Scientist: The target is a DUF2383 domain-containing protein from Flavobacteriaceae, with this sequence: MIHTDETTKETVSTLEGLISILEDGKLGYTNAAEHVENPAIKADFLEYARERALFIVEIQDEINKLGKSTDTSGGGPLGALHRTWIDIKSSFTGGDTEAIINACITGEEAAIEKYKMALEKNELELNQIAVVSKHLNSIENTLAKIKAKKLS

The starting binder is a nanobody, numbered sequentially rather than by an antibody scheme: QVQLQESGGGLVQAGGSLRLSCAASGRTDSLLVMGWFRQAPGKEREFVAAIPLRVDSTKYVDSVKGRFTISRDNSKNTVYLEMNSLKPEDTAVYYCGAISVDFSGDNVEELYPYWGQGTQVTVSS

Predicted structure:
Amino acid sequence: MIHTDETTKETVSTLEGLISILEDGKLGYTNAAEHVENPAIKADFLEYARERALFIVEIQDEINKLGKSTDTSGGGPLGALHRTWIDIKSSFTGGDTEAIINACITGEEAAIEKYKMALEKNELELNQIAVVSKHLNSIENTLAKIKAKKLS
Amino acid sequence: QVQLQESGGGLVQAGGSLRLSCAASGRTDSLLVMGWFRQAPGKEREFVAAIPLRVDSTKYVDSVKGRFTISRDNSKNTVYLEMNSLKPEDTAVYYCGAISVDFSGDNVEELYPYWGQGTQVTVSS
């Protein structure tokens, strides 16, 4: 099925919004790993950053499949995840592992909400729904793992 | 590793209703999306409806909007397609489909499609 130009622009904009939260999360986990001392937690955070990088590529692939139907679709300037992970990153100073874990929890909860909103907008095609659902499942699993670190 | 079994097809008069069921078994904890496709004789298989399993959202092909409803039970193991105001052009074999996720061995998550055997729906005028 061929989308109209306006429908494709909305789908691309939604996917670019997901790229923005993923890029912020990748940087957030990279910085969290830099400031946490526990080697096991540091390794986990680096793995989560790597996972976010893979997700970005998968969303970029879905945008490419839409044929880049507009010249304005590149990295939408308003994909502003402004304030989500950037605000949380400022909590990493001092090396307080509990504070860093809490900041990562907040960031992942924001990412999960963004992903759920993307699925609920009903603008995605089946291929995008499958990819976005896979990411949501993985991010929810990561959140559970991070929360478990507080209890151990 | 996921098996899908449809039921509920049959013969119905135009204007009537049917409810299809799709039961998933096996490794159902890995399911992400379930849905329905249909194939009329001599036609390509076409999308009918889908439900992502982690949000409260549904997607339909335009020709069935307002007439068909996809839903799931709380266990997430069974998905339903309630078909109302059926028309002869709805005659087809209806297939349940699912997308699951699994690791391909190196922390790489991949999507795996699964299909049921199909159930015949025949709408007579």

Colleague: The structures and binding effects here are all model predictions, not experimental findings.

Scientist: With Asp56→Gly in the binder's CDR2, is it predicted to become less sticky toward the target?

Colleague: Yes, less sticky. Asp56 has no stable contact, and glycine only grazes the target's Leu119 and Glu120. The binder's Val33 gains contacts, but its Ser57 loses a hydrogen bond to the target's Leu119 backbone and its Phe47 leaves the target's Leu126. Glycine may let the loop settle differently. The starting design remains the parent, the best so far on which each step builds.

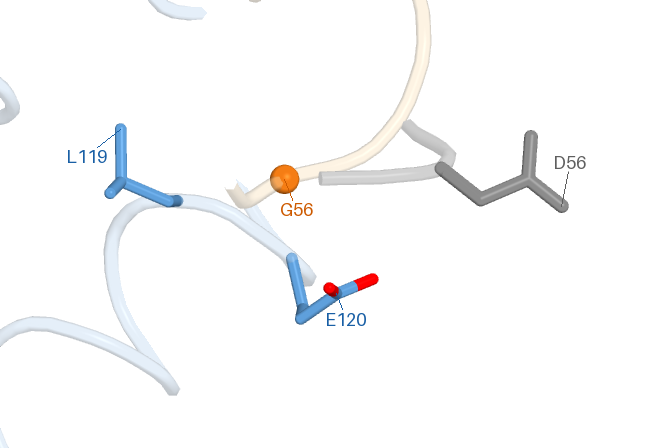
Asp56→Gly near target Leu119 and Glu120, with the old binder laid onto the new pose; old side chains are gray, new ones orange and target residues blue. Only one of the repeated predictions is pictured each time, with dashes for its possible hydrogen bonds; the discussion ignores those that don't recur across predictions.

Scientist: Does Val55→Trp, next door, favour predicted binding or disfavour it?

Colleague: It strongly disfavours it. Valine rests against the target's Lys116 and Leu119. Tryptophan keeps Leu119, reaches Ser133, Leu136 and Asn137, and hydrogen-bonds to Glu140. However, the binder's Glu109 loses its backbone hydrogen bond to target Lys134, and its Phe47 leaves target Leu126. The large ring may disturb the wider fit.

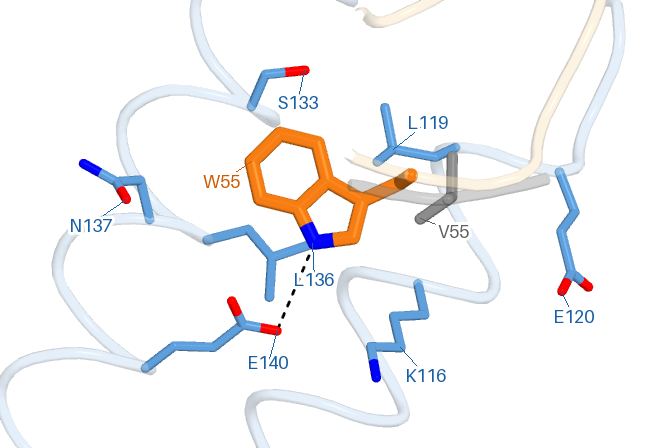
Val55→Trp among target Lys116, Leu119, Ser133, Leu136, Asn137 and Glu140.

Scientist: How would you categorise Leu32→Thr in CDR1 with Val101→Tyr in CDR3?

Colleague: Strongly affinity-reducing, by prediction. In the parent, Leu32 lies against the target's Ser133, Lys134 and Asn137, and Val101 also meets Lys134, whose long carbon stem suits nonpolar partners. The variant has no reliable placement on the target, so either replacement could be responsible.

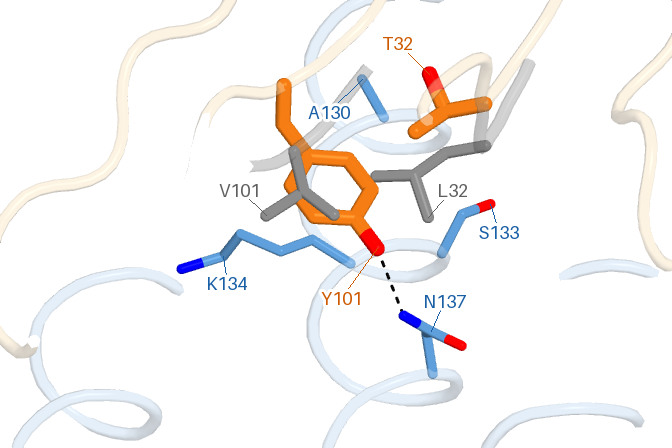
Leu32→Thr and Val101→Tyr beside target Ala130, Ser133, Lys134 and Asn137.

Scientist: With Val33→Ala, Ser57→Asp and Val101→Ile, is the binder expected to be less sticky?

Colleague: Yes, much less, with no dependable binding arrangement. Originally Val33 skims the target's Ile129, Ala130 and Ser133, Ser57 bonds to its Leu119 backbone, and Val101 meets its Lys134. Aspartate would bring negative charge near target Glu120, but its effect isn't isolated.

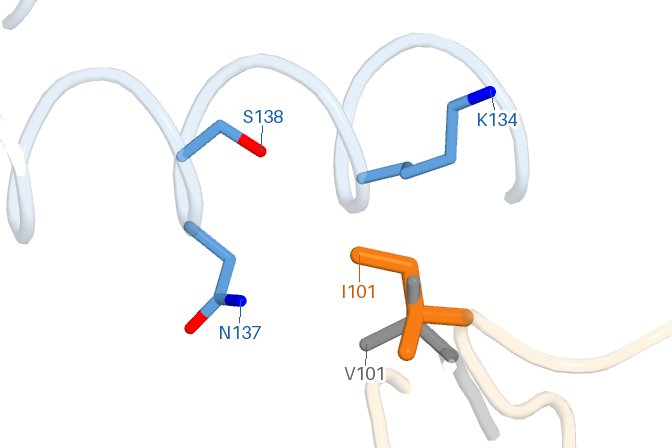
Val101→Ile near target Lys134, Asn137 and Ser138, with the variant laid onto the earlier design's pose.

Scientist: Does Leu32→Phe alone favour or disfavour binding in the model?

Colleague: It heavily disfavours it, and no convincing complex emerges. Both residues are hydrophobic, so shape is the likelier problem: a rigid ring may not settle along the target's Ser133, Lys134 and Asn137 as leucine does.

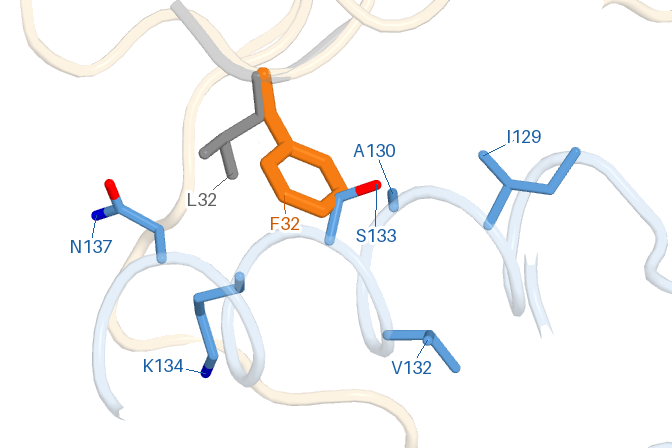
Leu32→Phe near target Ala130, Ser133, Lys134 and Asn137, with the variant laid onto the earlier design's pose.

Scientist: Which category fits Leu32→Pro, Val33→His and Lys59→Arg together?

Colleague: Predicted to be sharply affinity-reducing. Besides altering CDR1, this step replaces a CDR2 lysine that hydrogen-bonds to the target's Leu124 backbone and leans on its Glu125. Arginine preserves the charge, while proline restricts the backbone and histidine adds bulk. The variant's placement is too uncertain to identify a cause.

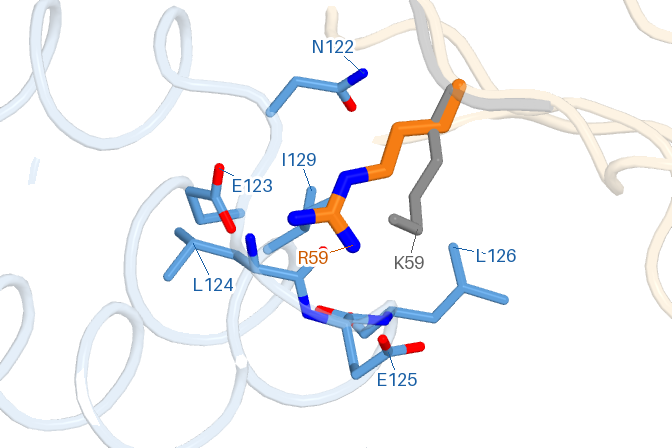
Lys59→Arg near target Asn122, Leu124 and Glu125, with the variant laid onto the earlier design's pose.

Scientist: With Arg54→Gln and Ser57→Ala in CDR2, does predicted stickiness drop?

Colleague: No, the binder becomes stickier, and this is the new parent. Arginine has a salt bridge to the target's Glu140 and a hydrogen bond to its Asn137. Glutamine instead hydrogen-bonds to Glu140 and nestles against target Leu136. Alanine gives up serine's bond to the target's Leu119 backbone and sits against its Glu120. Closer nonpolar contact may outweigh the lost polar links, though neither replacement can be credited alone.

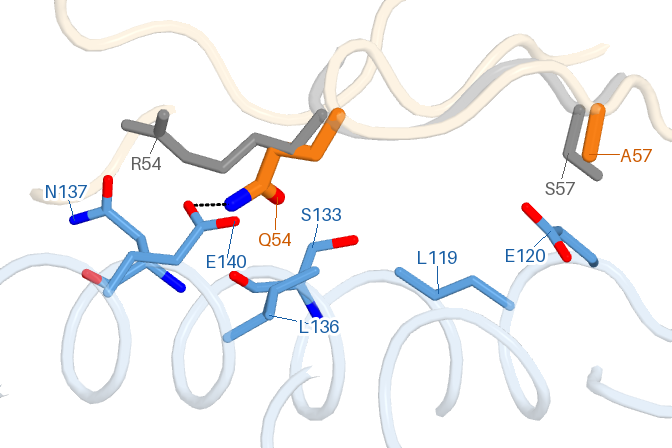
Arg54→Gln and Ser57→Ala with target Leu119, Glu120, Leu136, Asn137 and Glu140.

Scientist: Do Thr58→Ser and Leu111→Phe favour or disfavour computed binding?

Colleague: Neither, it seems. Both residues at CDR2 position 58 just brush the target's Asn122. In CDR3, Leu111 now only grazes target Asn127, while phenylalanine lies against Asn127 and Ala130. The added contact brings no clear benefit, so the parent stays.

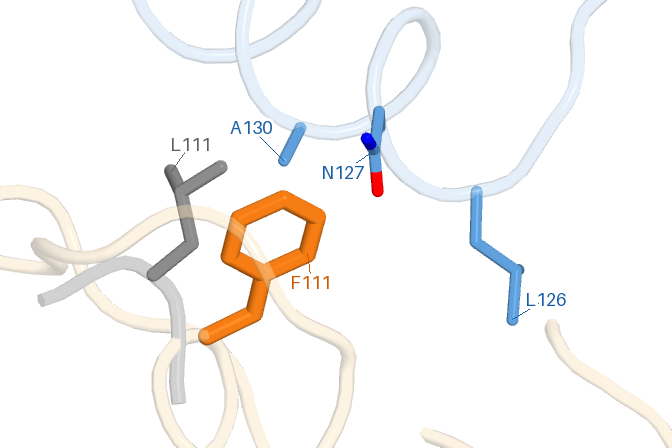
Leu111→Phe beside target Leu126, Asn127 and Ala130.

Scientist: How do you categorise Val55→Tyr, Ala57→Thr and Leu111→Ile?

Colleague: Severely affinity-reducing in the prediction, with no trustworthy pose. The parent's Val55 fits against target Lys116, Leu119 and Glu120, Ala57 meets Glu120 too, and Leu111 makes little contact. Crowding by tyrosine would agree with the tryptophan result, but the other replacements could contribute.

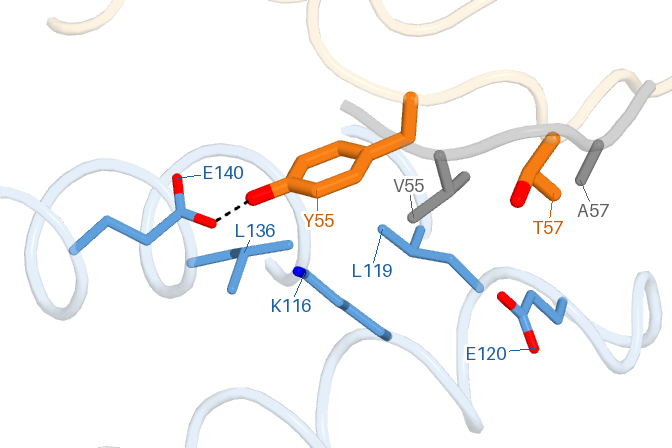
Val55→Tyr and Ala57→Thr near target Lys116, Leu119, Glu120, Leu136 and Glu140.

Scientist: With Asp56→Gly on this newer parent, is the binder predicted to be less sticky?

Colleague: Yes, far less. Aspartate grazes the target's Glu120, and glycine grazes that and Leu119. The binder's Ala57 gains a backbone-to-backbone hydrogen bond with target Leu119, while its Leu32 loses target Asn137. These small changes don't explain so large a drop.

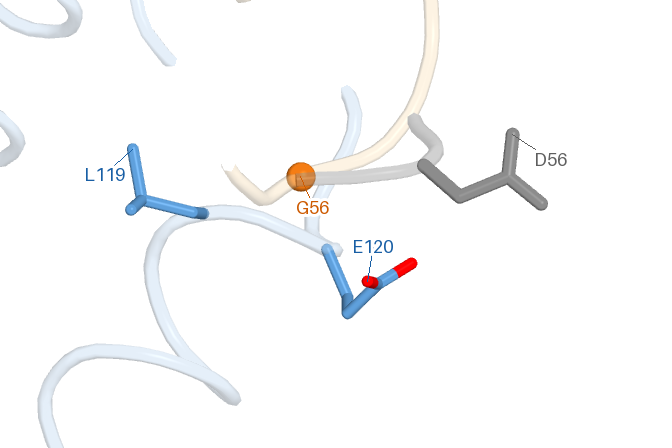
Asp56→Gly near target Leu119 and Glu120, with the old binder laid onto the new pose.

Scientist: Does Asp56→Gly with Asp102→Gly and Asn107→Thr favour or disfavour predicted binding?

Colleague: It strongly disfavours it. The two CDR3 positions have no lasting target contact before or after, and Gly56 again touches only lightly. The binder's Ala57 gains contacts, but its Gln54 loses target Leu136 and Glu140, and its Val55 loses target Leu119. Glycine at 56 already hurts this parent, so the CDR3 replacements needn't be at fault.

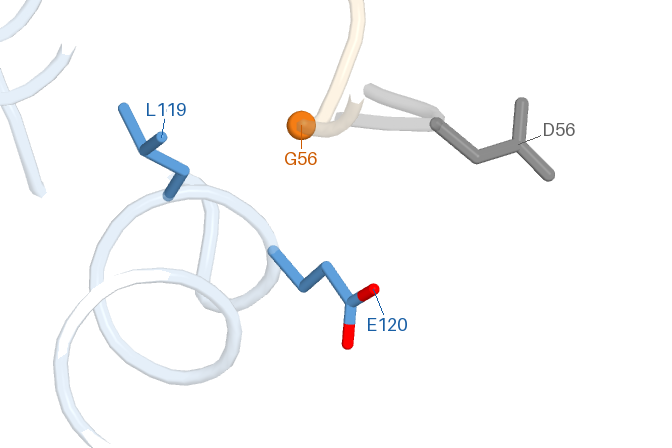
Asp56→Gly in the combined variant near target Leu119 and Glu120, with the old binder laid onto the new pose.

Scientist: And the category for Pro52→Ile in CDR2?

Colleague: Affinity-enhancing, as modelled, so it becomes the parent. Proline contacts the target's Ile129, whereas isoleucine spans both Ile129 and Leu119. A branched hydrocarbon plausibly covers this hydrophobic patch more fully. The binder's Gln54 also trades its bond to target Glu140 for hydrogen bonds to target Ser133, and its Ala57 leaves target Glu120.

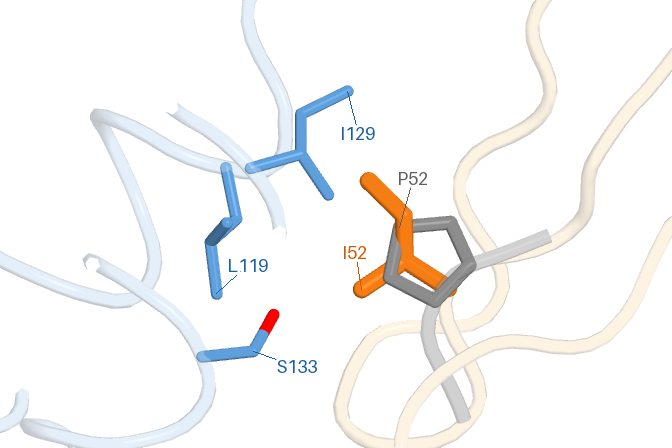
Pro52→Ile with target Leu119, Ile129 and Ser133.

Scientist: With Val33→Thr and Glu109→Gln, is the binder expected to lose stickiness?

Colleague: No, it is about equally sticky, and the parent is unchanged. Threonine is close to valine in shape and likewise skims the target's Ile129 and Ser133. In CDR3, glutamine keeps glutamate's hydrogen bond to target Asn137 but loses the one to Ser138. That bond and the charge at 109 appear dispensable here.

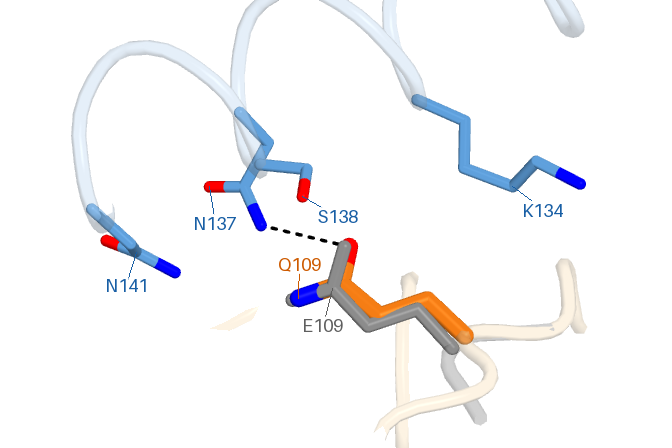
Glu109→Gln beside target Lys134, Asn137, Ser138 and Asn141.

Scientist: On the current parent, does Leu32→Phe favour or disfavour modelled binding?

Colleague: It disfavours it by a wide margin. Phenylalanine meets the same target residues as leucine: Ser133, Lys134 and Asn137. But the binder's Glu109 loses its bonds to target Asn137 and Ser138, and its Leu111 moves from target Lys134 to Asn127. The ring may unsettle CDR3, although that is only an inference.

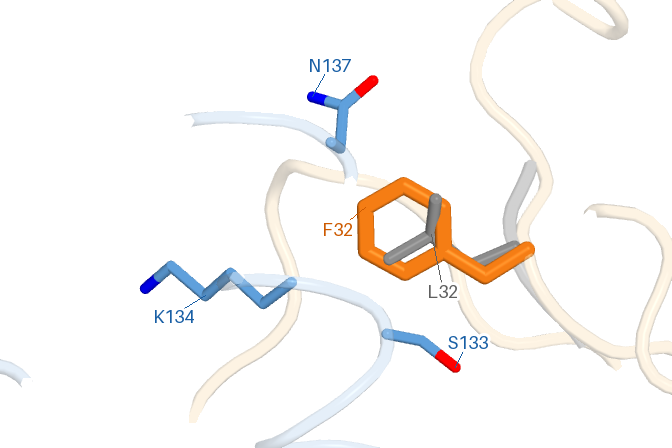
Leu32→Phe against target Ser133, Lys134 and Asn137.

Scientist: How would you categorise Leu32→Glu with Val101→Asn?

Colleague: Markedly affinity-reducing, according to the model. Glutamate keeps only the target's Ser133, losing Lys134 despite their opposite charges, and Asn137 too. Asparagine, like valine in this parent, just brushes those last two. The binder's Asp106 gains a salt bridge with target Lys65, but its Gln54 loses the side-chain bond to target Ser133. Lost nonpolar contact at 32 is a plausible cause, though not an isolated one.

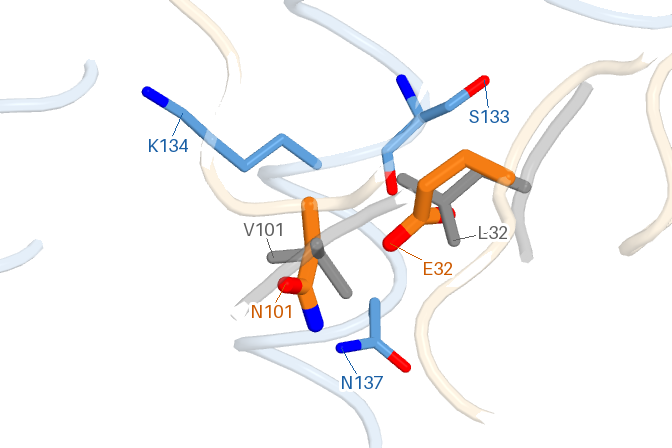
Leu32→Glu and Val101→Asn near target Ser133, Lys134 and Asn137.

Scientist: With Ala50→Arg, Asp56→Gly and Pro113→Asp, does the binder become less sticky in the prediction?

Colleague: No, it becomes stickier, and all three are kept. In CDR2, Ala50 hardly reaches the target's Leu126, while the longer arginine hydrogen-bonds to target Asn122. Positions 56 and 113 have no stable contact before or after. The binder also repositions: its Ile99 meets target Leu126 as its Phe47 leaves, its Gln54 regains target Glu140, and its Val101 backbone bonds to target Lys134. Glycine at 56 hurts earlier parents, so its effect may depend on context, and the gain belongs to the combination.

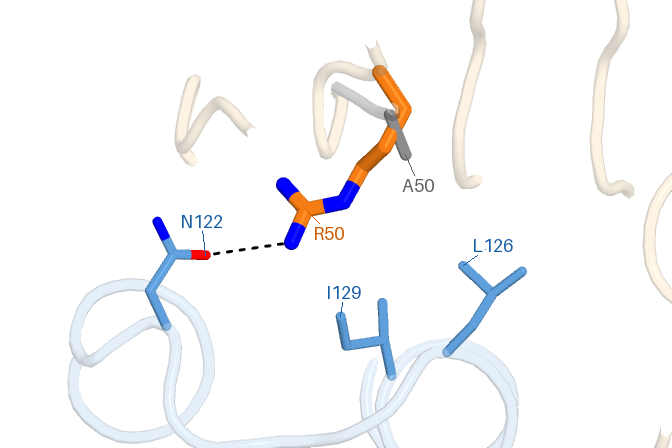
Ala50→Arg with target Asn122, Leu126 and Ile129.

Scientist: Which design is best overall?

Colleague: That last one, carrying Ala50→Arg, Pro52→Ile, Arg54→Gln, Asp56→Gly, Ser57→Ala and Pro113→Asp. It is predicted to bind far better than the start, with a confidently modelled interface: QVQLQESGGGLVQAGGSLRLSCAASGRTDSLLVMGWFRQAPGKEREFVARIILQVGATKYVDSVKGRFTISRDNSKNTVYLEMNSLKPEDTAVYYCGAISVDFSGDNVEELYDYWGQGTQVTVSS

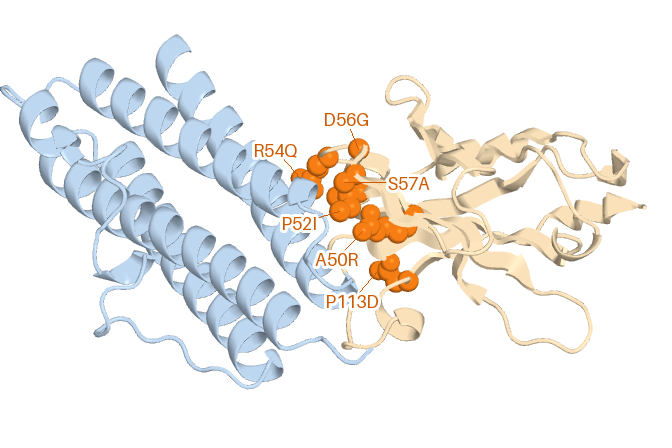
The whole final complex, with the target pale blue, the binder pale orange and side chains that differ from the start as orange spheres.

Scientist: So what does this target want from a binder?

Colleague: The predictions favour well-fitted aliphatic side chains against its helices: the binder's Ile52 across target Leu119 and Ile129, Val55 beside target Lys116, Leu119 and Glu120, and Leu32 on target Ser133 and Lys134. From CDR3, Ile99, Val108, Leu111 and Tyr112 gather around target Leu126, while Val101 and Phe103 cover target Lys134, though no step isolates their contributions.

Polar partners complete the favoured design: the binder's Gln54 for target Glu140, Arg50 and the Thr58 backbone for target Asn122, and Asp106 for target Lys65, despite a like charge nearby at target Glu62.

The predictions argue against large rings at binder positions 32 and 55, and every variant lacking Leu32 fares much worse. They also discourage glycine at 56 outside the final combination. An added contact or salt bridge is no guarantee of better predicted binding, so judge each replacement by its effect on the whole interface.